Scientist: The target is a polymorphic toxin-type HINT domain-containing protein from Actinomycetes, possibly just one domain of it: VDAADLRAGQWLRTSAGTHVQISATRQWTEPAQVHNLTIDDIHTYYVVAGNTPVLVHNCTTDLYRVSPIDRGSSELDHGLDPRNHPLDFDEGLDGSAYFGNRARVEDYASQHRDSHGQGFKVAVPTKWLRKNNIEPIEDFLNEGAVEYAIPSHLFDEFNTFPRTPWKPGGA

The starting binder is this nanobody: QVQLVESGGGLVQAGGSLRLSCAASGFPVRRYIVAWYRQAPGKEREWVAAIYPSGGFRKYADSVKGRFTISRDNAKNTVYLQMNSLKPEDTAVYYCYVLIYDEYWGQGTQVTVSA

Predicted structure:
């Protein structure tokens, strides 16, 4: 498969035998030469499959959320607003927006149907989570489910990641 | 070093109330799921309630819904279990629990509900 034919959402096999999902392809202007790519003023790079490691910077983690109903679609459409996530230790508010993997947020949504409405997911670069010390919080009551706390000082960068609508209760 | 210390157990008449405390050290309770479990004599340890970092999300076993309330005080780094309308079948050792790569349990606090 030529590099130009790869699209976000496709899966590649790494040299370790695991599979990674292409989250995005990017082009930028620099002279460079890579296998299966010819570039004058535009760069696109990744490691082609077939015993060659694939691009690690294209690995993403999907983070899911259902918004409080009074926010409508605003978090999907415009991203997180720090004013909705104040830091107030006396009120138990930690300044974070909470996300989860699909399993966690399905469980959450099923118990909050009257108070939460718009679901969405964010394709977050996996390295970004590590860089910012955002570790999954394991839900030991729902095997395989995890939570992520995104602190409000990171919202500007977090809001640049792709968001797509998602509906709890689907396959 | 992660530690959990339960307190507040005791003997109470049926219909009464108790509040259990789980004082945590070595980690902030606001960042982790903290749960209460209980173990009656001769029975397996069973989950009772949990509070999630999202603050508003709490889960309860069916046997305690409407009677027990889990809460936390982030400033004191403490999780509470308010137990109302207690029944003799609530008699058990109550344990606080957190998973931070490894499991951590408190020593337990005895709750005895007399008829």
């Amino acid at each position: 498969v030529d590099a130009a034919d790869l699209r976000a959402g496709q899966w590649l096999r790494t040299s370790a035998g695991t599979h990674v999902q292409i989250s995005a392809t990017r082009q930028w202007t620099e002279p460079a030469q890579v296998h299966n790519l010819t570039i004058d003023d535009i760069h696109t790079y990744y490691v082609v499959a077939g015993n060659t490691p694939v691009l690690v910077h294209n690995c993403t983690t999907d983070l899911y959320r259902v918004s409080p109903i009074d926010r409508g679609s605003s978090e999907l459409d415009h991203g997180l607003d720090p004013r909705n996530h104040p830091l107030d230790f006396d009120e138990g508010l930690d300044g974070s927006a909470y996300f989860g993997n699909r399993a966690r947020v399905e469980d959450y949504a099923s118990q909050h149907r009257d108070s939460h409405g718009q679901g969405f997911k964010v394709a977050v670069p996996t390295k970004w989570l590590r860089k910012n010390n955002i570790e999954p919080i394991e839900d030991f009551l729902n095997e395989g489910a995890v939570e992520y706390a995104i602190p409000s000082h990171l919202f500007d960068e977090f809001n640049t990641f792709p968001r797509t609508p998602w509906k709890p209760g689907g396959a | 070093q992660v530690q959990l210390v339960e307190s507040g157990g005791g003997l109470v008449q049926a219909g009464g109330s108790l509040r259990l405390s789980c004082a945590a050290s070595g980690f902030p309770v606001r960042r982790y799921i903290v749960a209460w479990y209980r173990q009656a004599p001769g029975k397996e340890r069973e989950w009772v309630a949990a509070i999630y970092p999202s603050g508003g999300f709490r889960k309860y076993a069916d046997s305690v819904k409407g009677r027990f309330t889990i809460s936390r005080d982030n400033a004191k780094n403490t999780v509470y279990l308010q137990m109302n309308s207690l029944k003799p079948e609530d008699t058990a050792v109550y344990y606080c629990y957190v998973l931070i790569y490894d499991e951590y349990w408190g020593q337990g606090t005895q709750v005895t509900v007399s008829a």

How does it sit on the target?

Colleague: The structures and outcomes here are all predictions, with no measured affinities behind them. Numbering runs sequentially along each chain, without an antibody scheme.

The binder gathers around a target loop: its I33, A35, Y97 and L99 meet the target's F140, and its framework residue W47 rests against L141. In CDR2, Y52 spans the target's R104 and D139, while P53 and S54 lie against Y98. The binder's F57 and K59 engage a target helix carrying D107, Y108 and Q111. This design is our first incumbent, the one a mutant has to beat.

Scientist: What happens with K59R in the binder's CDR2?

Colleague: Predicted affinity decreases. K59 forms a salt bridge with D107 on the target helix, and with arginine the model cannot place the binder reliably. The charge is preserved, so the larger, flatter end of arginine may fit less well in this design. We keep the starting sequence.

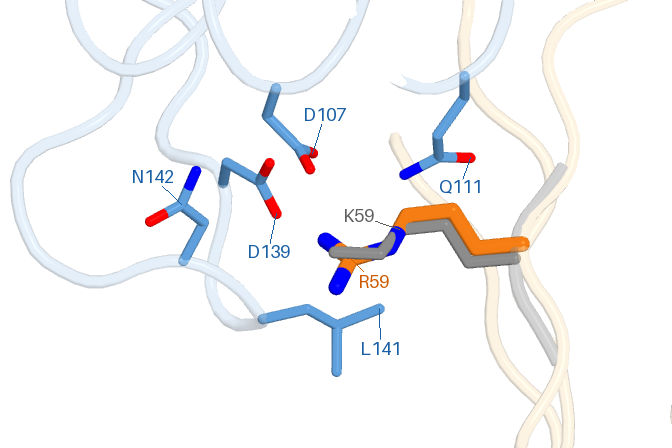
Close-up of K59R, with the old side chain gray, the new one orange, and target residues including D107 and Q111 blue. In every panel, a dashed line is a polar contact in that particular model; the text counts only contacts that most of the models share.

Scientist: And I33D, in CDR1?

Colleague: That mutant is expected to be a much weaker binder. I33 nestles against the target's D139 and F140, whereas the aspartate version has no dependable pose. A likely reason is that it removes a hydrophobic surface from F140 and puts a negative charge beside D139.

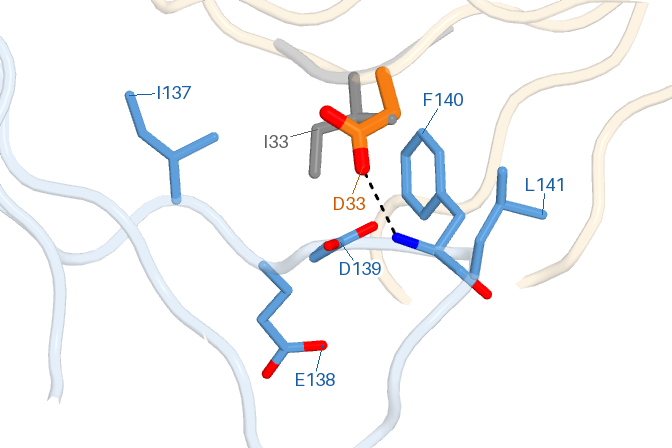
I33D beside the target loop from I137 to L141.

Scientist: What about F57M in CDR2?

Colleague: The prediction is essentially unchanged, so the incumbent stays. F57 lies against the target's R104, Y108, Q111 and H112, and methionine keeps these except R104. Elsewhere, binder S54 gains a hydrogen bond to R104, and binder P53 loses touch with target I137. A flexible hydrophobic chain seems able to stand in for the ring.

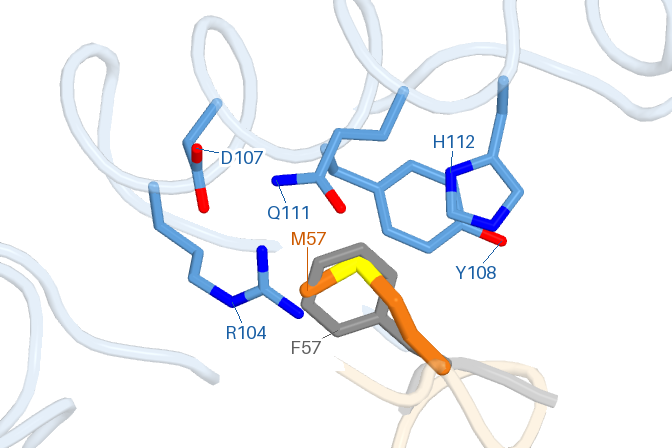
F57M with target residues R104, Y108, Q111 and H112.

Scientist: How does Y52E fare, in the same loop?

Colleague: It comes out far behind in the prediction. Y52 presses against the target's R104 and D139 and hydrogen-bonds to D139. With glutamate, the binder's placement is uncertain. Although it could in principle pair with R104, it lacks the ring and the hydroxyl donor, and would probably repel D139.

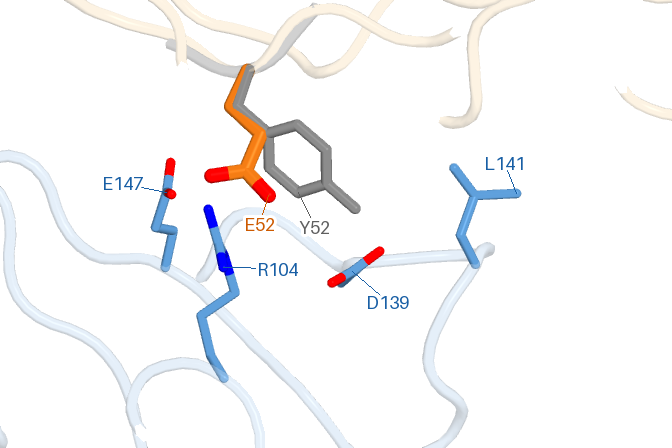
Y52E laid onto the earlier design's pose, with target R104, D139, L141 and E147.

Scientist: And Y52L at that position?

Colleague: By the model, it is far less likely to bind. No convincing arrangement replaces the tyrosine's contacts with target R104 and D139. Leucine is uncharged, so repulsion cannot be the whole story at this position. The aromatic ring, its hydrogen bond or both appear to matter.

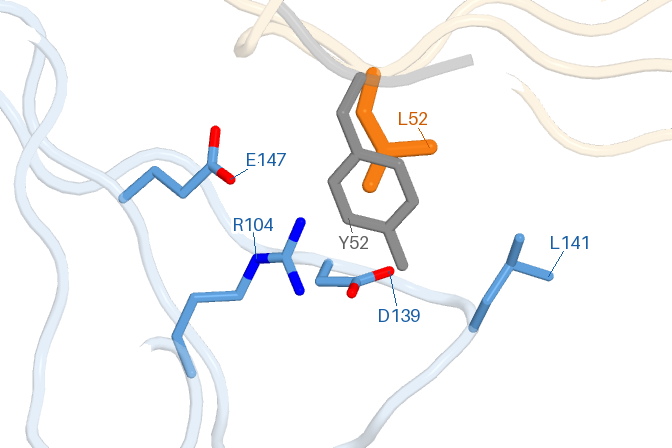
Y52L near the target's R104 and D139.

Scientist: What does Y101K do in CDR3?

Colleague: Predicted affinity increases, and this mutant becomes the incumbent. Y101 hydrogen-bonds to the target's E135, while lysine finds no lasting partner. Binder S54 gains a hydrogen bond to target R104, but that also appears with F57M without benefit, so the contacts don't really explain the result. Longer-range attraction to this acidic stretch of the target is one possibility.

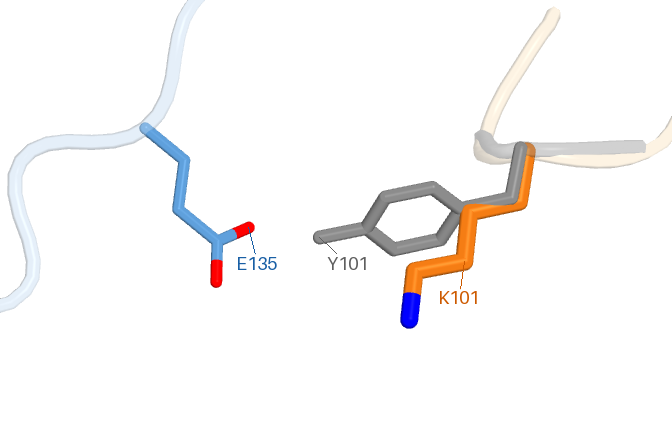
Y101K with the target's E135.

Scientist: With Y101K carried forward, what about K59Q?

Colleague: The modelled interaction gets much weaker. Glutamine is polar but neutral, so it cannot reproduce the lysine's salt bridge with target D107, and the complex is no longer well defined. That suggests a positive charge is valuable opposite this helix.

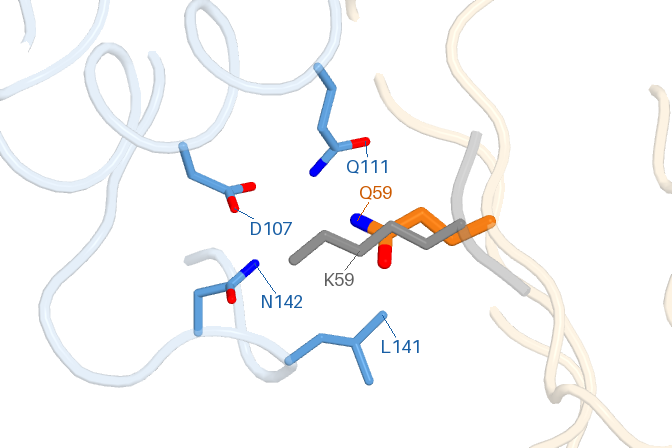
K59Q with target D107, Q111, L141 and N142.

Scientist: How about R31L in CDR1?

Colleague: Predicted affinity decreases sharply. R31 only grazes the target's D94, Y98, I137 and A149, and leucine still brushes all but A149. So small a difference in contacts doesn't account for the drop, though arginine may offer a useful charge near D94.

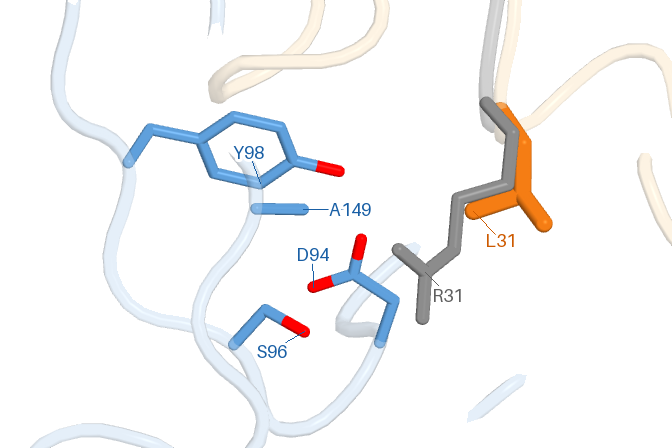
R31L alongside target D94, S96, Y98 and A149.

Scientist: What does the model make of I33W?

Colleague: It puts that mutant far behind the incumbent. Isoleucine fits against target D139 and F140, but with tryptophan no trustworthy pose emerges. The new side chain is still hydrophobic, so its bulk is the likely problem.

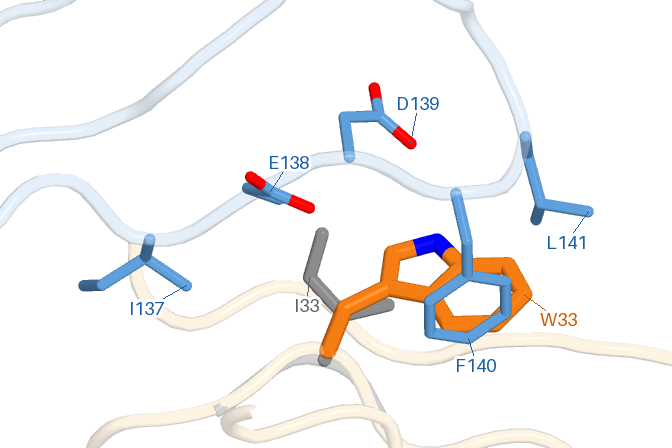
I33W laid onto the earlier design's pose, beside target residues I137 to L141.

Scientist: And I33L?

Colleague: This one is expected to be a weaker binder, though the loss is smaller than with aspartate or tryptophan. Leucine touches target D139 and F140 just as isoleucine does, so the contacts alone give no explanation. These side chains are isomers, which suggests the site is sensitive even to where the chain branches. I33 stays.

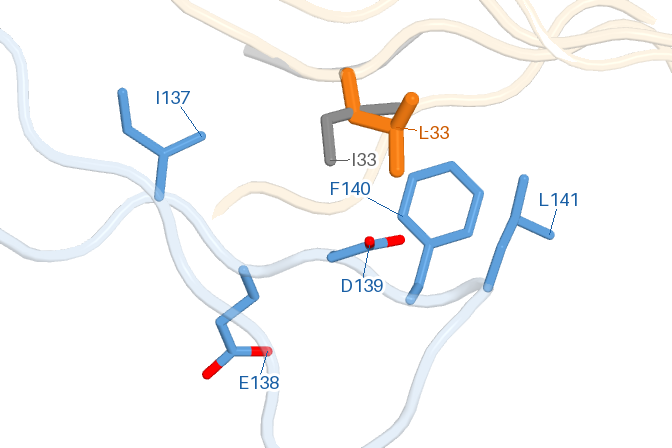
I33L with the target loop around D139 and F140.

Scientist: What comes of G55E in CDR2?

Colleague: The modelled interaction gets stronger, and the change joins Y101K in the incumbent. Glycine scarcely reaches the target's Y108, whereas E55 makes a backbone hydrogen bond to it. Binder R30 gains a salt bridge with target D94 and contact with Y98, binder P53 meets target E147, and binder S54 leaves Y98. The benefit may come from the loops settling differently more than from the new charge itself.

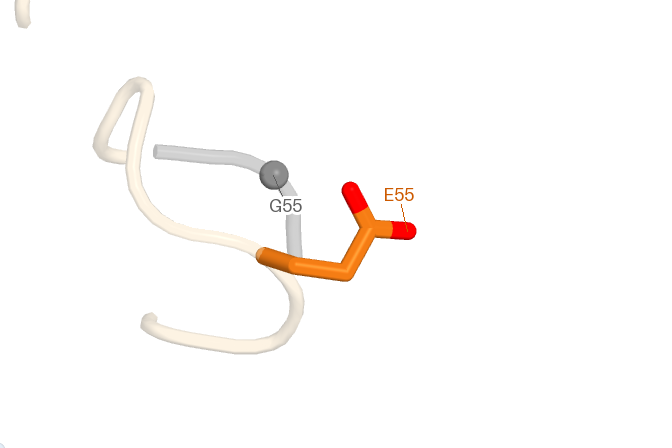
Close-up of G55E, with no target residue near enough to be drawn.

Scientist: And its neighbour, with S54L?

Colleague: That mutant comes out ahead in the prediction and is the new incumbent. Before the change, S54 touches target Y108 and hydrogen-bonds to E147. Leucine lies against Y98, F99, Y108 and E147, with a backbone hydrogen bond to E147. It plausibly fills an aromatic-lined hollow that serine is too small to occupy.

The surroundings adjust too. Binder E55 trades its backbone bond to Y108 for packing against that residue and gains a salt bridge with target R65, while binder A75 bonds backbone to backbone with target E91. Binder P53 loses its contact with E147, and binder G56 its backbone bond to target H112.

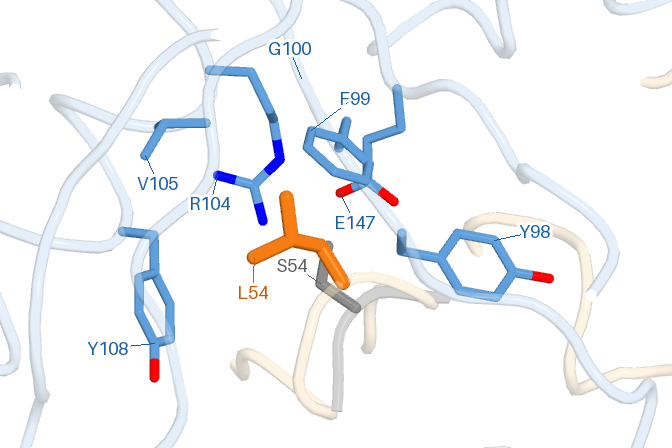
S54L among target residues including Y98, F99, Y108 and E147.

Scientist: On that background, what does A50E do?

Colleague: It makes binding much less likely, by the model. A50, at the start of CDR2, makes only glancing contact with the target's L141, and the glutamate mutant cannot be positioned with confidence. A larger, charged group is probably costly to bury beside that hydrophobic residue, with the target's acidic D139 nearby.

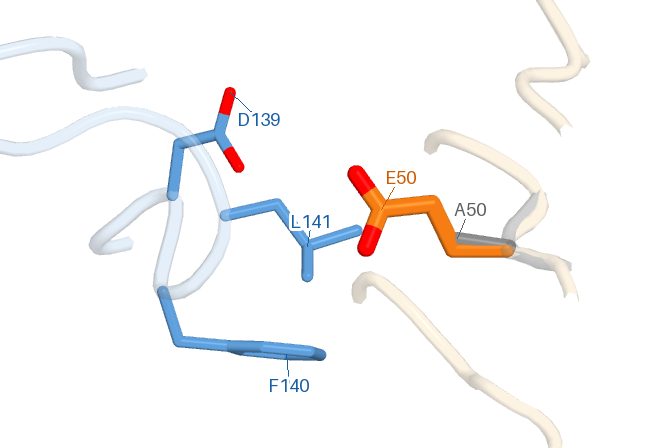
A50E laid onto the earlier design's pose, with target D139, F140 and L141.

Scientist: What about A35M in CDR1?

Colleague: Predicted affinity decreases. Alanine sits against target F140, while methionine meets L141 instead. Binder I33 also loses F140, L54 loses target F99, and E55 loses its salt bridge with R65. New contacts, from binder R31 to target S96 and from I33 and P53 to target I137, apparently don't compensate. The longer side chain may nudge the binder out of its seat.

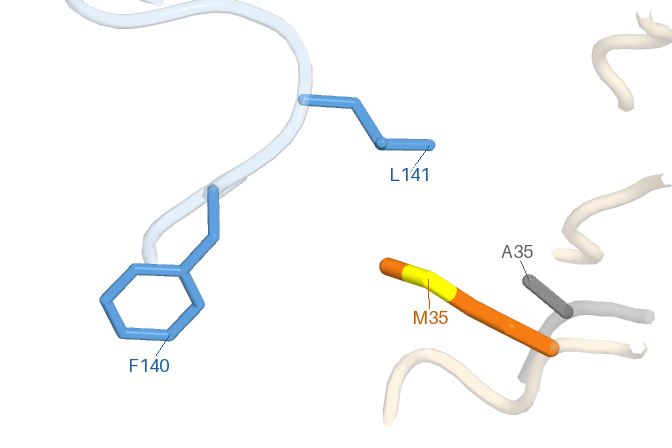
A35M next to the target's F140 and L141.

Scientist: And Y32F, also in CDR1?

Colleague: It comes out level in the prediction and isn't adopted. Y32 just skims the target's I137, and phenylalanine has no persistent contact. The hydroxyl seems to contribute little at the interface.

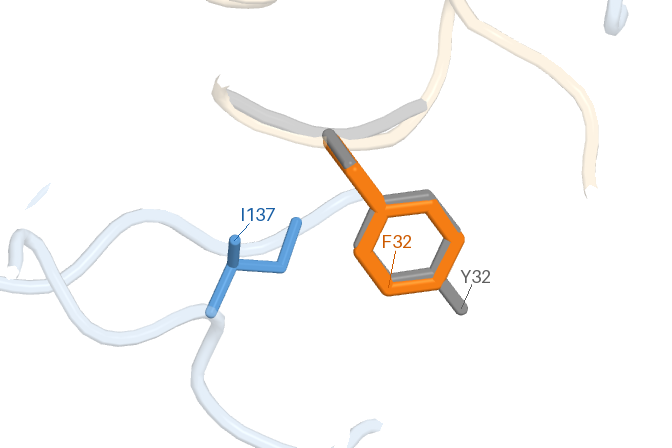
Y32F with the target's I137.

Scientist: How does K59R behave on the present incumbent?

Colleague: Here predicted affinity is about the same, and lysine stays. The salt bridge with target D107 gives way to light contacts with D107, Q111, D139, L141 and N142. Since the same change sets the starting design back, the changes adopted in between may make the interface more forgiving. Unlike glutamine, arginine also retains the positive charge.

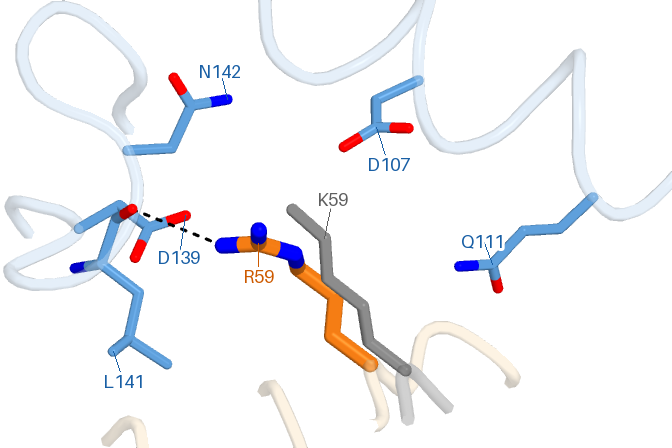
K59R with target D107, Q111, D139, L141 and N142.

Scientist: What happens with Y97R in CDR3?

Colleague: The modelled interaction holds roughly steady, so the incumbent keeps Y97. Both side chains rest against the target's F140. Arginine's hydrocarbon stem and flat guanidinium group can each lie against an aromatic ring, which may be why it substitutes.

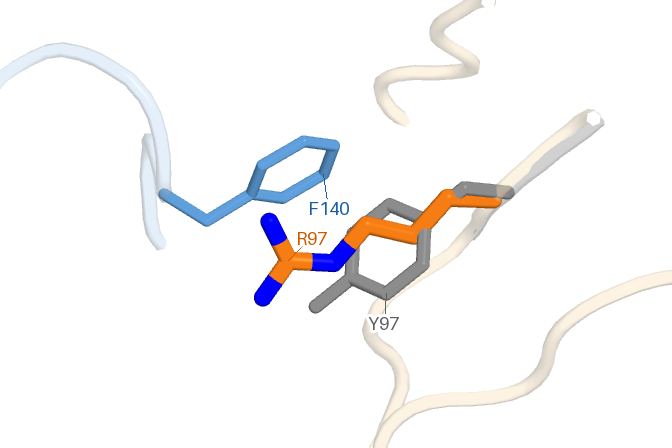
Y97R beside the target's F140.

Scientist: And Y52R in CDR2?

Colleague: That mutant is expected to be a far weaker binder. Tyrosine's packing with target R104 and D139 and its hydrogen bond to D139 give way to an unresolved pose. Arginine might suit D139, but it would also bring a positive charge near R104. With glutamate and leucine faring as badly, the site seems to need tyrosine's particular shape and bonding.

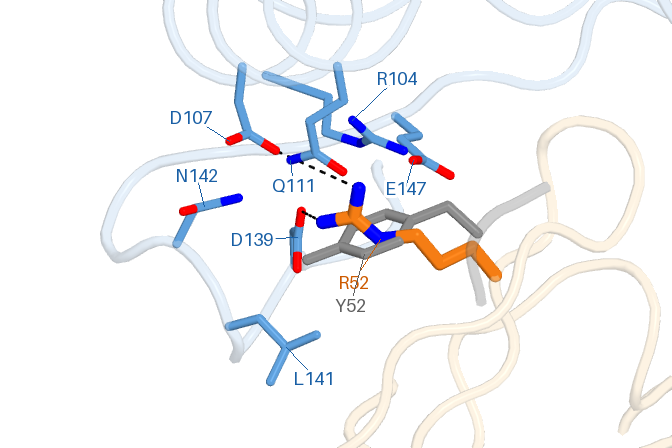
Y52R among target residues including R104, D107 and D139.

Scientist: Which design is best overall?

Colleague: The one carrying S54L, G55E and Y101K. It comes out far ahead of the start in the prediction, and its interface is modelled with confidence. Its sequence is: QVQLVESGGGLVQAGGSLRLSCAASGFPVRRYIVAWYRQAPGKEREWVAAIYPLEGFRKYADSVKGRFTISRDNAKNTVYLQMNSLKPEDTAVYYCYVLIKDEYWGQGTQVTVSA

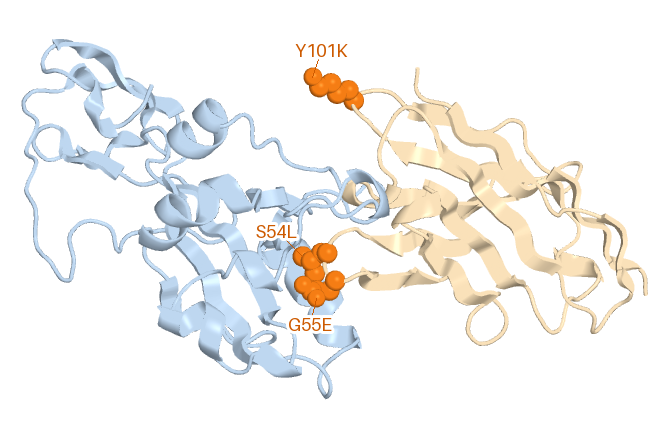
The whole final complex, with the target pale blue, the binder pale orange, and the side chains at S54L, G55E and Y101K as orange spheres.

Scientist: So what does this target want from a binder?

Colleague: The predictions favor a close hydrophobic fit around the target's F140 and L141, supplied by binder I33, A35, W47, Y97 and L99, although W47 and L99 are untested. Isoleucine is preferred at 33 and small side chains at 35 and 50, while 97 also accepts arginine.

In CDR2, they favor tyrosine at 52 between target R104 and D139, leucine at 54 against the target's aromatic Y98, F99 and Y108, and glutamate at 55 near target R65. Position 57 takes phenylalanine or methionine, and 59 does best with a positive charge facing target D107, most dependably lysine. Binder R31 and K101 are favored too, despite little direct contact.

The things to avoid, by these predictions, are acidic or bulky side chains at 33 and 50, extra length at 35, replacing Y52, and removing the positive charge at 31 or 59.